Reshaping a minibinder against a CHAP domain-containing protein

The target is a CHAP domain-containing protein from Enterobacteriaceae.

Target sequence: MTWDKYAAIRHAHDRAYSNSHHKCELFVKEAIIAGGVDIHPTPSAKDMGNALIQSGFYEVYGEPVAGDVAVINAIPGHPDGHVCIYDGQKWISDFRQRSLYPGDSYRRAHPAFKLYRHY

Starting binder sequence: SSSSRREIRMFLRQLRYFAERLSGEDRQYVMQIAAYLRQIAESSDPREIREDKAEAIELIERLRERQRKSSSSALARSLERFLRRLDRFLQQ

Structure prediction before any mutation:
Amino acid sequence: MTWDKYAAIRHAHDRAYSNSHHKCELFVKEAIIAGGVDIHPTPSAKDMGNALIQSGFYEVYGEPVAGDVAVINAIPGHPDGHVCIYDGQKWISDFRQRSLYPGDSYRRAHPAFKLYRHY
Amino acid sequence: SSSSRREIRMFLRQLRYFAERLSGEDRQYVMQIAAYLRQIAESSDPREIREDKAEAIELIERLRERQRKSSSSALARSLERFLRRLDRFLQQ
């Protein structure tokens, strides 16, 4: 069973809304599954890092590449944090994002995040 | 402008270099600064650019303060010189 990052990205693109519907964890998880990787459900987006590692993703620290997943820490008012997948140009969650941080509250808080890649 | 975008790409390559060699909170600051630079390079909205620059400048100052409190390794000195250049670019 091989990771098909373009199948994952296509799945995310096909479902993404124009605005947040507060379903980033579900949508990114389902995109990863569509890419051929089993991943355990998590109660919230901020917890997905361990599930990603257990599924064969590894943490990376440089420029994102297509198929990378970002896990963003919770901030006041957004206790679940955020998760999104990179298509090579833009970040996608349950909606098409303009930037890594999904909104102004995240941008002003500068929460820590981790990037994960599957080979 | 095209010259600004080219300069941002050069800064991003240098931020990648530091992200690969730093760890912990220092790495997090570098990754956060890089994220803002990518947003700036992709935006055509002057308000978004101005706001992202302000956030990046704040993160740069936090990272510089951390370096002043730690060792003065060759990596730390290189990072400080780089951060000063990046700060001047963002403040223009």
């Amino acid at each position: 069973m091989t990771w098909d990052k373009y199948a994952a990205i296509r799945h995310a693109h096909d479902r993404a809304y124009s605005n947040s519907h507060h379903k980033c964890e579900l949508f990114v998880k389902e995109a990863i599954i569509a890419g051929g990787v089993d991943i355990h459900p998590t109660p919230s987006a901020k917890d997905m890092g361990n599930a990603l590692i257990q599924s064969g993703f590894y943490e990376v620290y440089g420029e994102p590449v297509a198929g990378d997943v970002a896990v963003i820490n919770a901030i006041p008012g957004h206790p679940d944090g955020h998760v999104c997948i990179y298509d090579g140009q833009k970040w996608i969650s349950d909606f098409r994002q303009r930037s890594l941080y999904p909104g102004d509250s995240y941008r002003r808080a500068h929460p820590a995040f981790k990037l994960y890649r599957h080979y | 402008s095209s010259s600004s975008r080219r300069e941002i790409r050069m800064f991003l390559r240098q931020l990648r270099y530091f992200a690969e060699r730093l760890s912990g909170e220092d790495r997090q600051y570098v990754m956060q600064i890089a994220a803002y630079l990518r947003q700036i390079a992709e935006s055509s909205d002057p308000r978004e650019i101005r706001e992202d620059k302000a956030e990046a400048i704040e993160l740069i100052e936090r990272l510089r303060e951390r370096q002043r409190k730690s060792s003065s390794s060759a990596l730390a000195r290189s990072l400080e010189r780089f951060l000063r250049r990046l700060d001047r670019f963002l403040q223009q």

Every structure and every effect on binding described here is a computed prediction, not a measurement.

The first candidate makes the replacement E42L in the binder's second helix, where the glutamate only grazes target Q89. The prediction classes it as affinity-enhancing, and it becomes the working design. The leucine grazes Q89 just as lightly, so the contacts don't explain the gain.

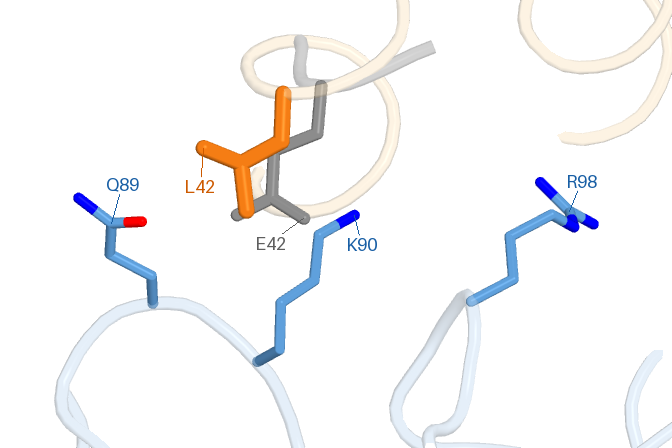
E42L beside target Q89, K90 and R98, with the old side chain in gray, the new one in orange and target residues in blue. Throughout, dashed lines are the polar contacts of just the one model drawn; the text goes by what most predictions agree on, which may be fewer bonds.

Next comes Q32L, also in the second helix. The glutamine hydrogen-bonds to the backbone of target H110 and P111 and rests against F113. Predicted binding is severely impaired, and the replacement is dropped. Leucine finds hydrophobic company in target L100, Y101 and F113, but its side chain cannot hydrogen-bond, and binder Y36 also loses its hold on target Y101, R107 and H110. In this pose, those lost interactions seem to outweigh the new packing.

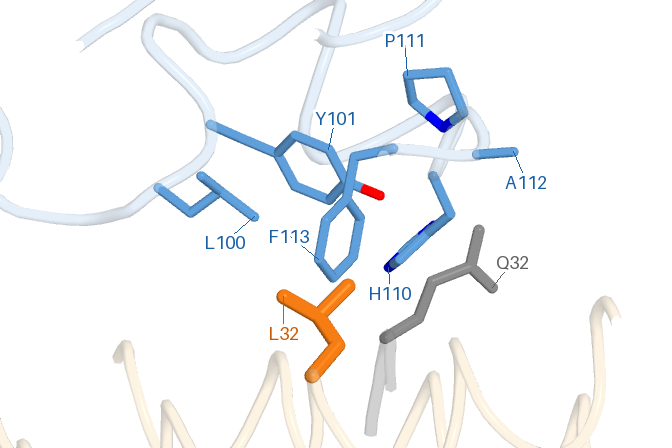
Q32L among target L100, Y101, H110, P111 and F113.

Another candidate pairs A35E with Y36H in the same helix. The alanine lightly brushes target L100 and F113, while the tyrosine lies against target Y101 and H110 and hydrogen-bonds to the R107 backbone. With both replacements, the binder is predicted to bind far less tightly. The glutamate meets target L100, and the histidine keeps only H110. A charge on a hydrophobic patch and the loss of the tyrosine's contacts could each be costly.

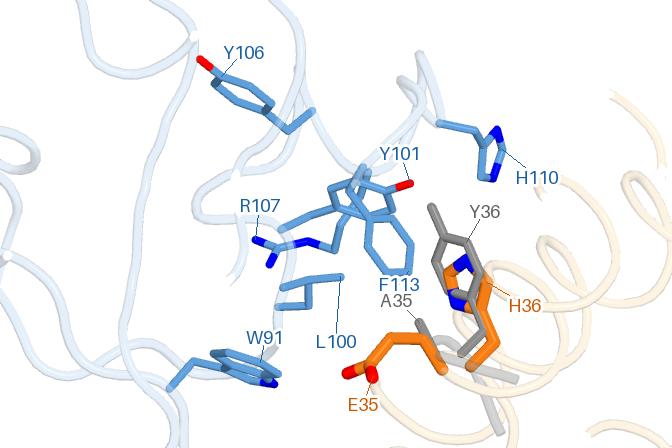
A35E and Y36H with target L100, Y101, R107, H110 and F113.

Q32L returns alongside Q28D. Binder Q28, a turn away, touches target A112 and hydrogen-bonds to the F113 backbone, while Q32 has its bonds to the H110 and P111 backbone. The pair is computed to be strongly affinity-reducing. The binder can no longer be placed reliably, so there are no new contacts to read. Q32L already fared badly alone, which leaves the aspartate's share unknown.

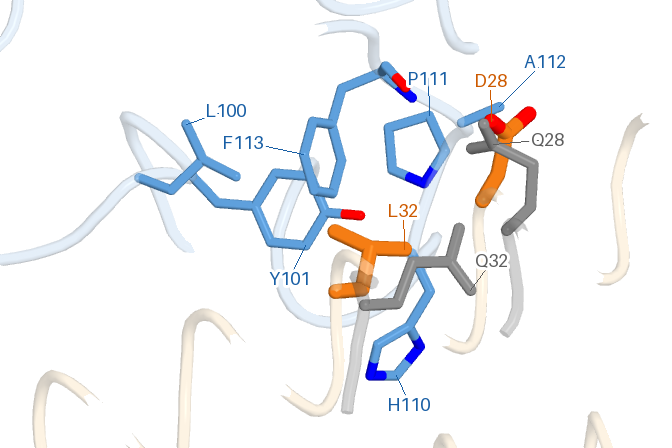
Q28D and Q32L near target H110, P111, A112 and F113.

The following candidate combines L12R, in the first helix, with A35M. The leucine only skims target E63, and the alanine hardly reaches target L100 and F113. Predicted binding is improved, and both replacements join the working design. The arginine forms a salt bridge with E63, and the long, flexible methionine settles against target P64, W91, L100 and F113. Either the charge pairing or the fuller packing could account for the gain. The pose also shifts, and binder Q32 gives up its bonds to the target backbone.

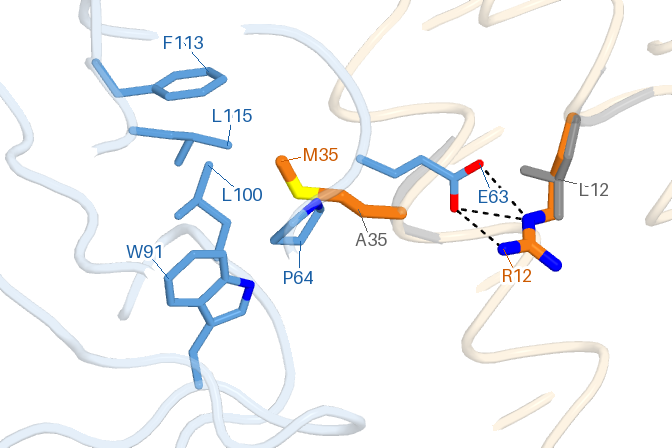
L12R and A35M with target E63, P64, W91, L100 and F113, the old binder overlaid on the new pose.

Q39E puts a charge on the second helix, where the glutamine hydrogen-bonds to the backbone of target R98. The modelled binder appears to bind about as tightly, and the working design stays as it is. The glutamate makes a salt bridge with target R107 and hydrogen bonds to S99 and the L100 backbone. But the pose moves and binder Q28, Y29 and M31 lose some packing, so gains and losses may cancel.

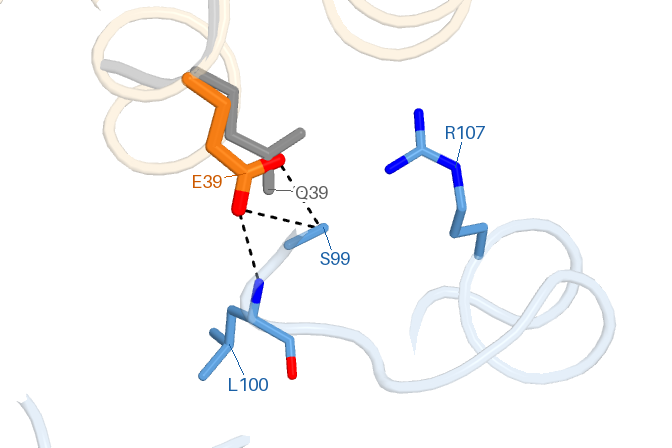
Q39E with target S99, L100 and R107, the old binder overlaid on the new pose.

Q28Y replaces the glutamine that now lies against target A112 and F113 and bonds to the F113 backbone. The prediction is a large loss of affinity. No dependable pose emerges, so the reason is a guess: a bulky ring may not fit this close to the target's strand.

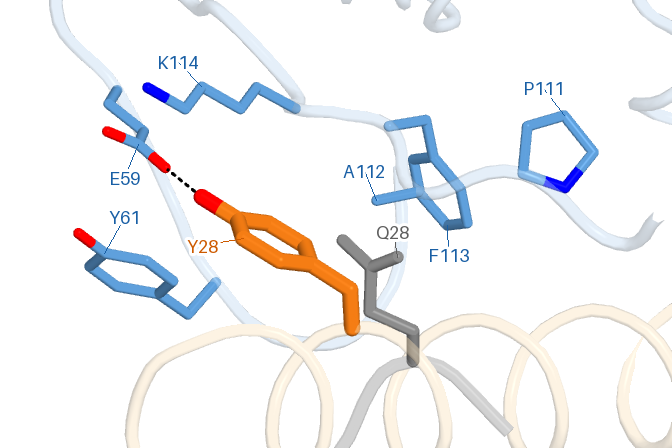
Q28Y with target Y61, P111, A112, F113 and K114.

In the binder's third helix, E55N comes with R62E. The glutamate has only a glancing contact with target R107, as does the arginine with target R108 and H110. Computed binding is greatly impaired. The asparagine skims R107 and H110, and the new glutamate finds no lasting partner. The pose shifts, costing binder Q28, Y29 and M31 some packing. Q39E lost the same packing without a net penalty, so the contacts don't account for a drop this large.

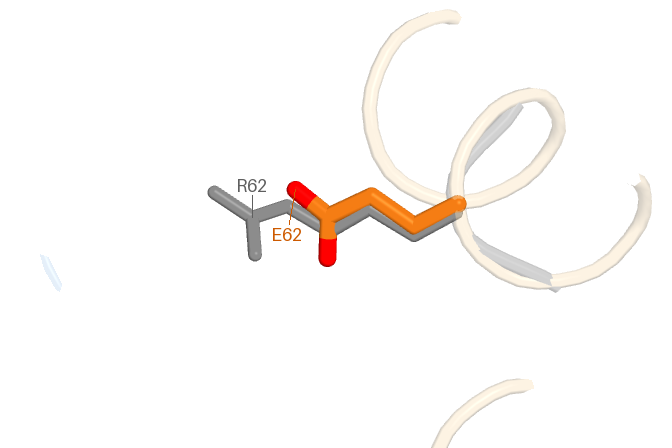
R62E, with the old binder overlaid on the new pose and no target residue near enough to draw.

Q32L is now paired with E48R, in the third helix. In the current pose, binder Q32 sits against target L100, Y101 and F113 and hydrogen-bonds to Y101. Binder E48 forms a salt bridge with target K90 and meets R98 through packing and a backbone hydrogen bond. This candidate is predicted to bind about as tightly and is not kept. The leucine retains Y101 and F113, and the arginine lies along R98 and bonds to its backbone despite their like charges. Leucine may be easier to accept now that the glutamine's backbone bonds are already gone, though the two effects cannot be separated.

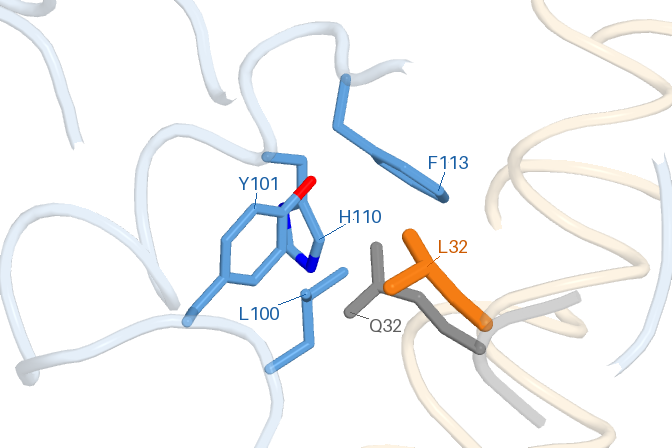
Q32L with target L100, Y101, H110 and F113.

E48S on its own replaces that same glutamate, the partner of target K90 and R98. It is predicted to be affinity-reducing. Serine makes no persistent contact with the target, and binder M35 slips away from target W91. The short side chain probably cannot span the gap.

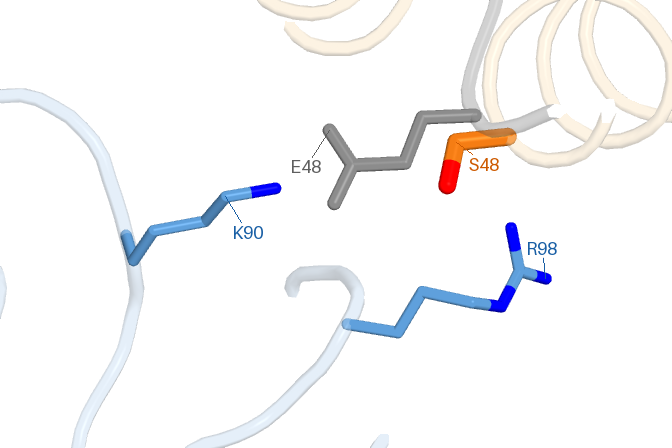
E48S with target K90 and R98.

E48K then arrives with R62I, replacing the glutamate beside target K90 and R98 and the arginine that grazes target R108 and H110. Modelled binding is impaired. The lysine still lies against R98 and bonds to its backbone, while the isoleucine just brushes H110. Losing the K90 salt bridge may contribute, but the candidate with E48R held level, so charge reversal alone is an incomplete explanation. R62I, or packing lost at binder Q28, Y29 and M31, could also matter.

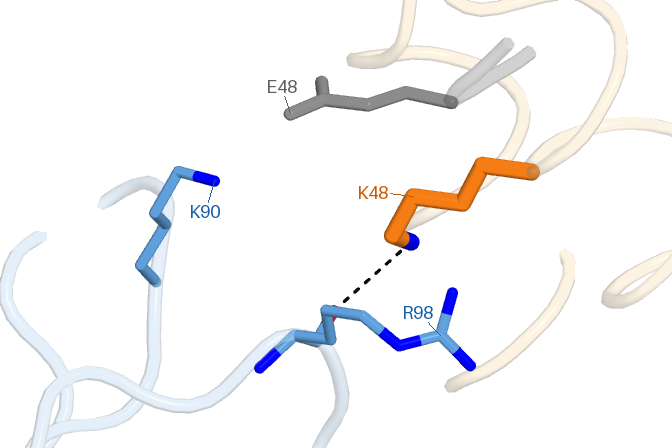
E48K with target K90 and R98.

The next candidate joins Y29N to Q32L in the second helix. The tyrosine leans on target H110, and the glutamine touches target L100, Y101 and F113, with a hydrogen bond to Y101. With this pair, the binder is predicted to bind more tightly, and both replacements enter the working design. The asparagine hydrogen-bonds to H110, and the leucine covers the same hydrophobic patch as the glutamine did. A nonpolar side chain on that patch, with a polar bond beside it, plausibly suits the shifted pose, although neither replacement can take the credit alone.

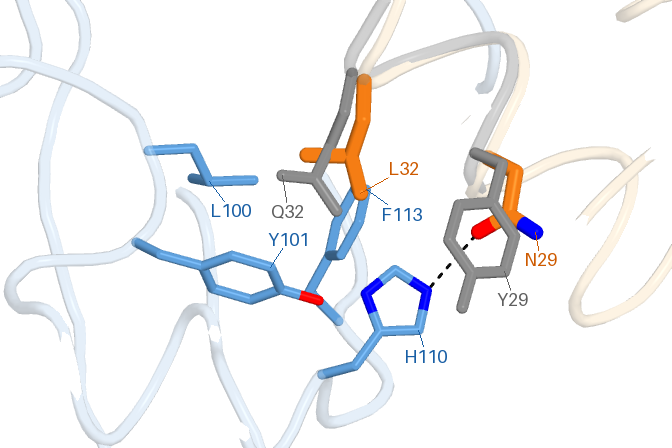
Y29N and Q32L with target L100, Y101, H110 and F113.

Q28D is tried again, with L59N in the third helix. The glutamine still contacts target A112 and F113 and bonds to the F113 backbone, and the leucine scarcely reaches target H110. The prediction is affinity-neutral, so neither is carried forward. The aspartate stays against F113 without the backbone bond, while the asparagine hydrogen-bonds to H110 and binder R62 bonds to the backbone of target R108. The new bonds may make up for the lost one.

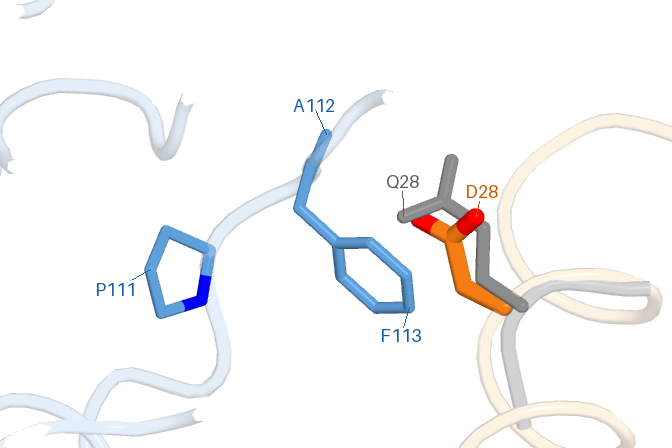
Q28D with target P111, A112 and F113.

Q39R replaces the glutamine that bonds to the backbone of target R98 and now also touches S99. Predicted binding is sharply impaired. The arginine keeps both contacts but brings its positive charge close to target K90 and R98, and binder E48 loses its packing against R98. Repulsion is a likely cause, consistent with glutamate being tolerated here earlier.

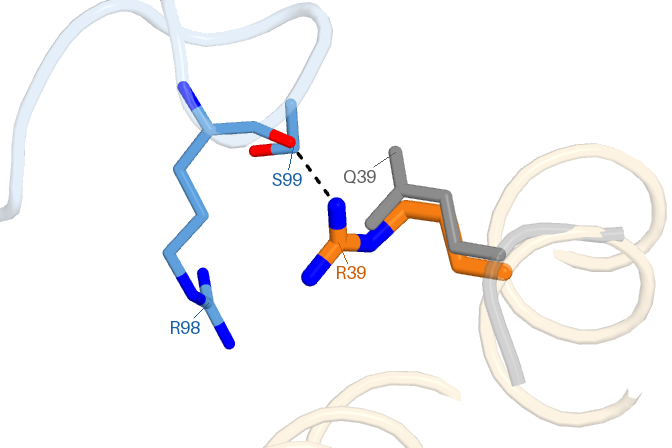
Q39R with target R98 and S99.

M35L exchanges one hydrophobic side chain for another where the methionine lies across target P64, L100 and F113. The modelled binder appears to bind less tightly. Leucine keeps P64 and L100 but misses F113, which suggests that this position needs reach as well as hydrophobicity.

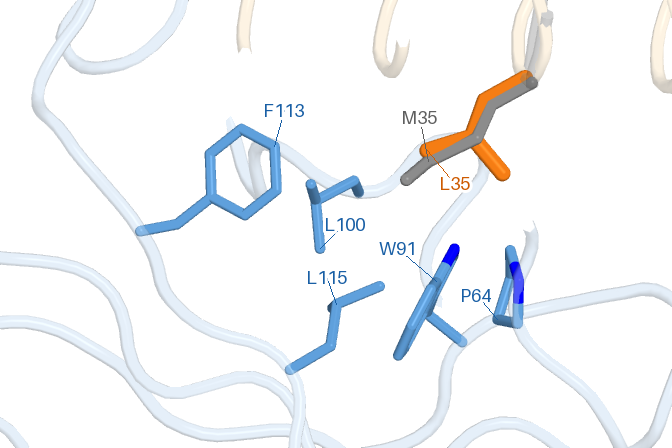
M35L with target P64, W91, L100, F113 and L115.

E7Q and E20Q neutralize two glutamates in the binder's first helix, neither in regular contact with the target. The pair is computed to be affinity-neutral and is not adopted. The glutamines also stay clear of the target, which is probably why little changes.

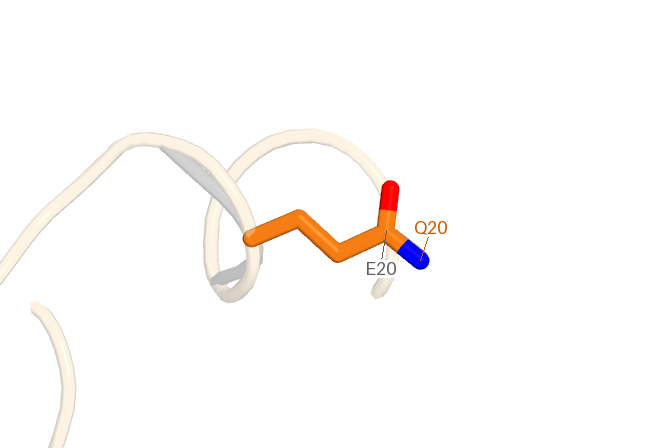
E20Q, with no target residue near enough to draw.

The best design overall carries L12R, Y29N, Q32L, A35M and E42L. It is predicted to bind far better than the starting binder, and its interface is modelled with confidence.

Final binder sequence: SSSSRREIRMFRRQLRYFAERLSGEDRQNVMLIAMYLRQIALSSDPREIREDKAEAIELIERLRERQRKSSSSALARSLERFLRRLDRFLQQ

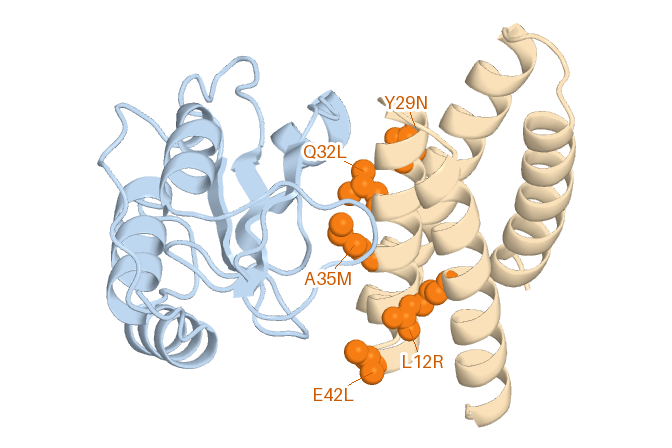
The final complex, with the target in pale blue, the binder in pale orange and side chains that differ from the start as orange spheres.

Against this target, the predictions favor a helix that lays hydrophobic side chains across the patch formed by target Y61, P64, L100, Y101, F113 and L115. Binder M31, L32 and M35 do that job, and all reach F113. Methionine is preferred to leucine at position 35. Leucine at 32 depends on context: it fares badly when it removes bonds to the target backbone, and is part of a gain only after the pose shifts and with N29 beside it.

Around that core, the predictions favor polar partners. Binder Q28 and Q39 hydrogen-bond to the target backbone, N29 bonds to target H110, and R12 pairs with target E63. The third helix presents acidic side chains to the target's arginines, with binder E48, E51 and D52 at R98, and E55 and E58 at R108. The predictions disfavor a bulky ring at binder position 28, arginine at 39 and a short serine at 48. They also count against A35E with Y36H, E55N with R62E, and E48K with R62I, although those replacements are judged only as pairs.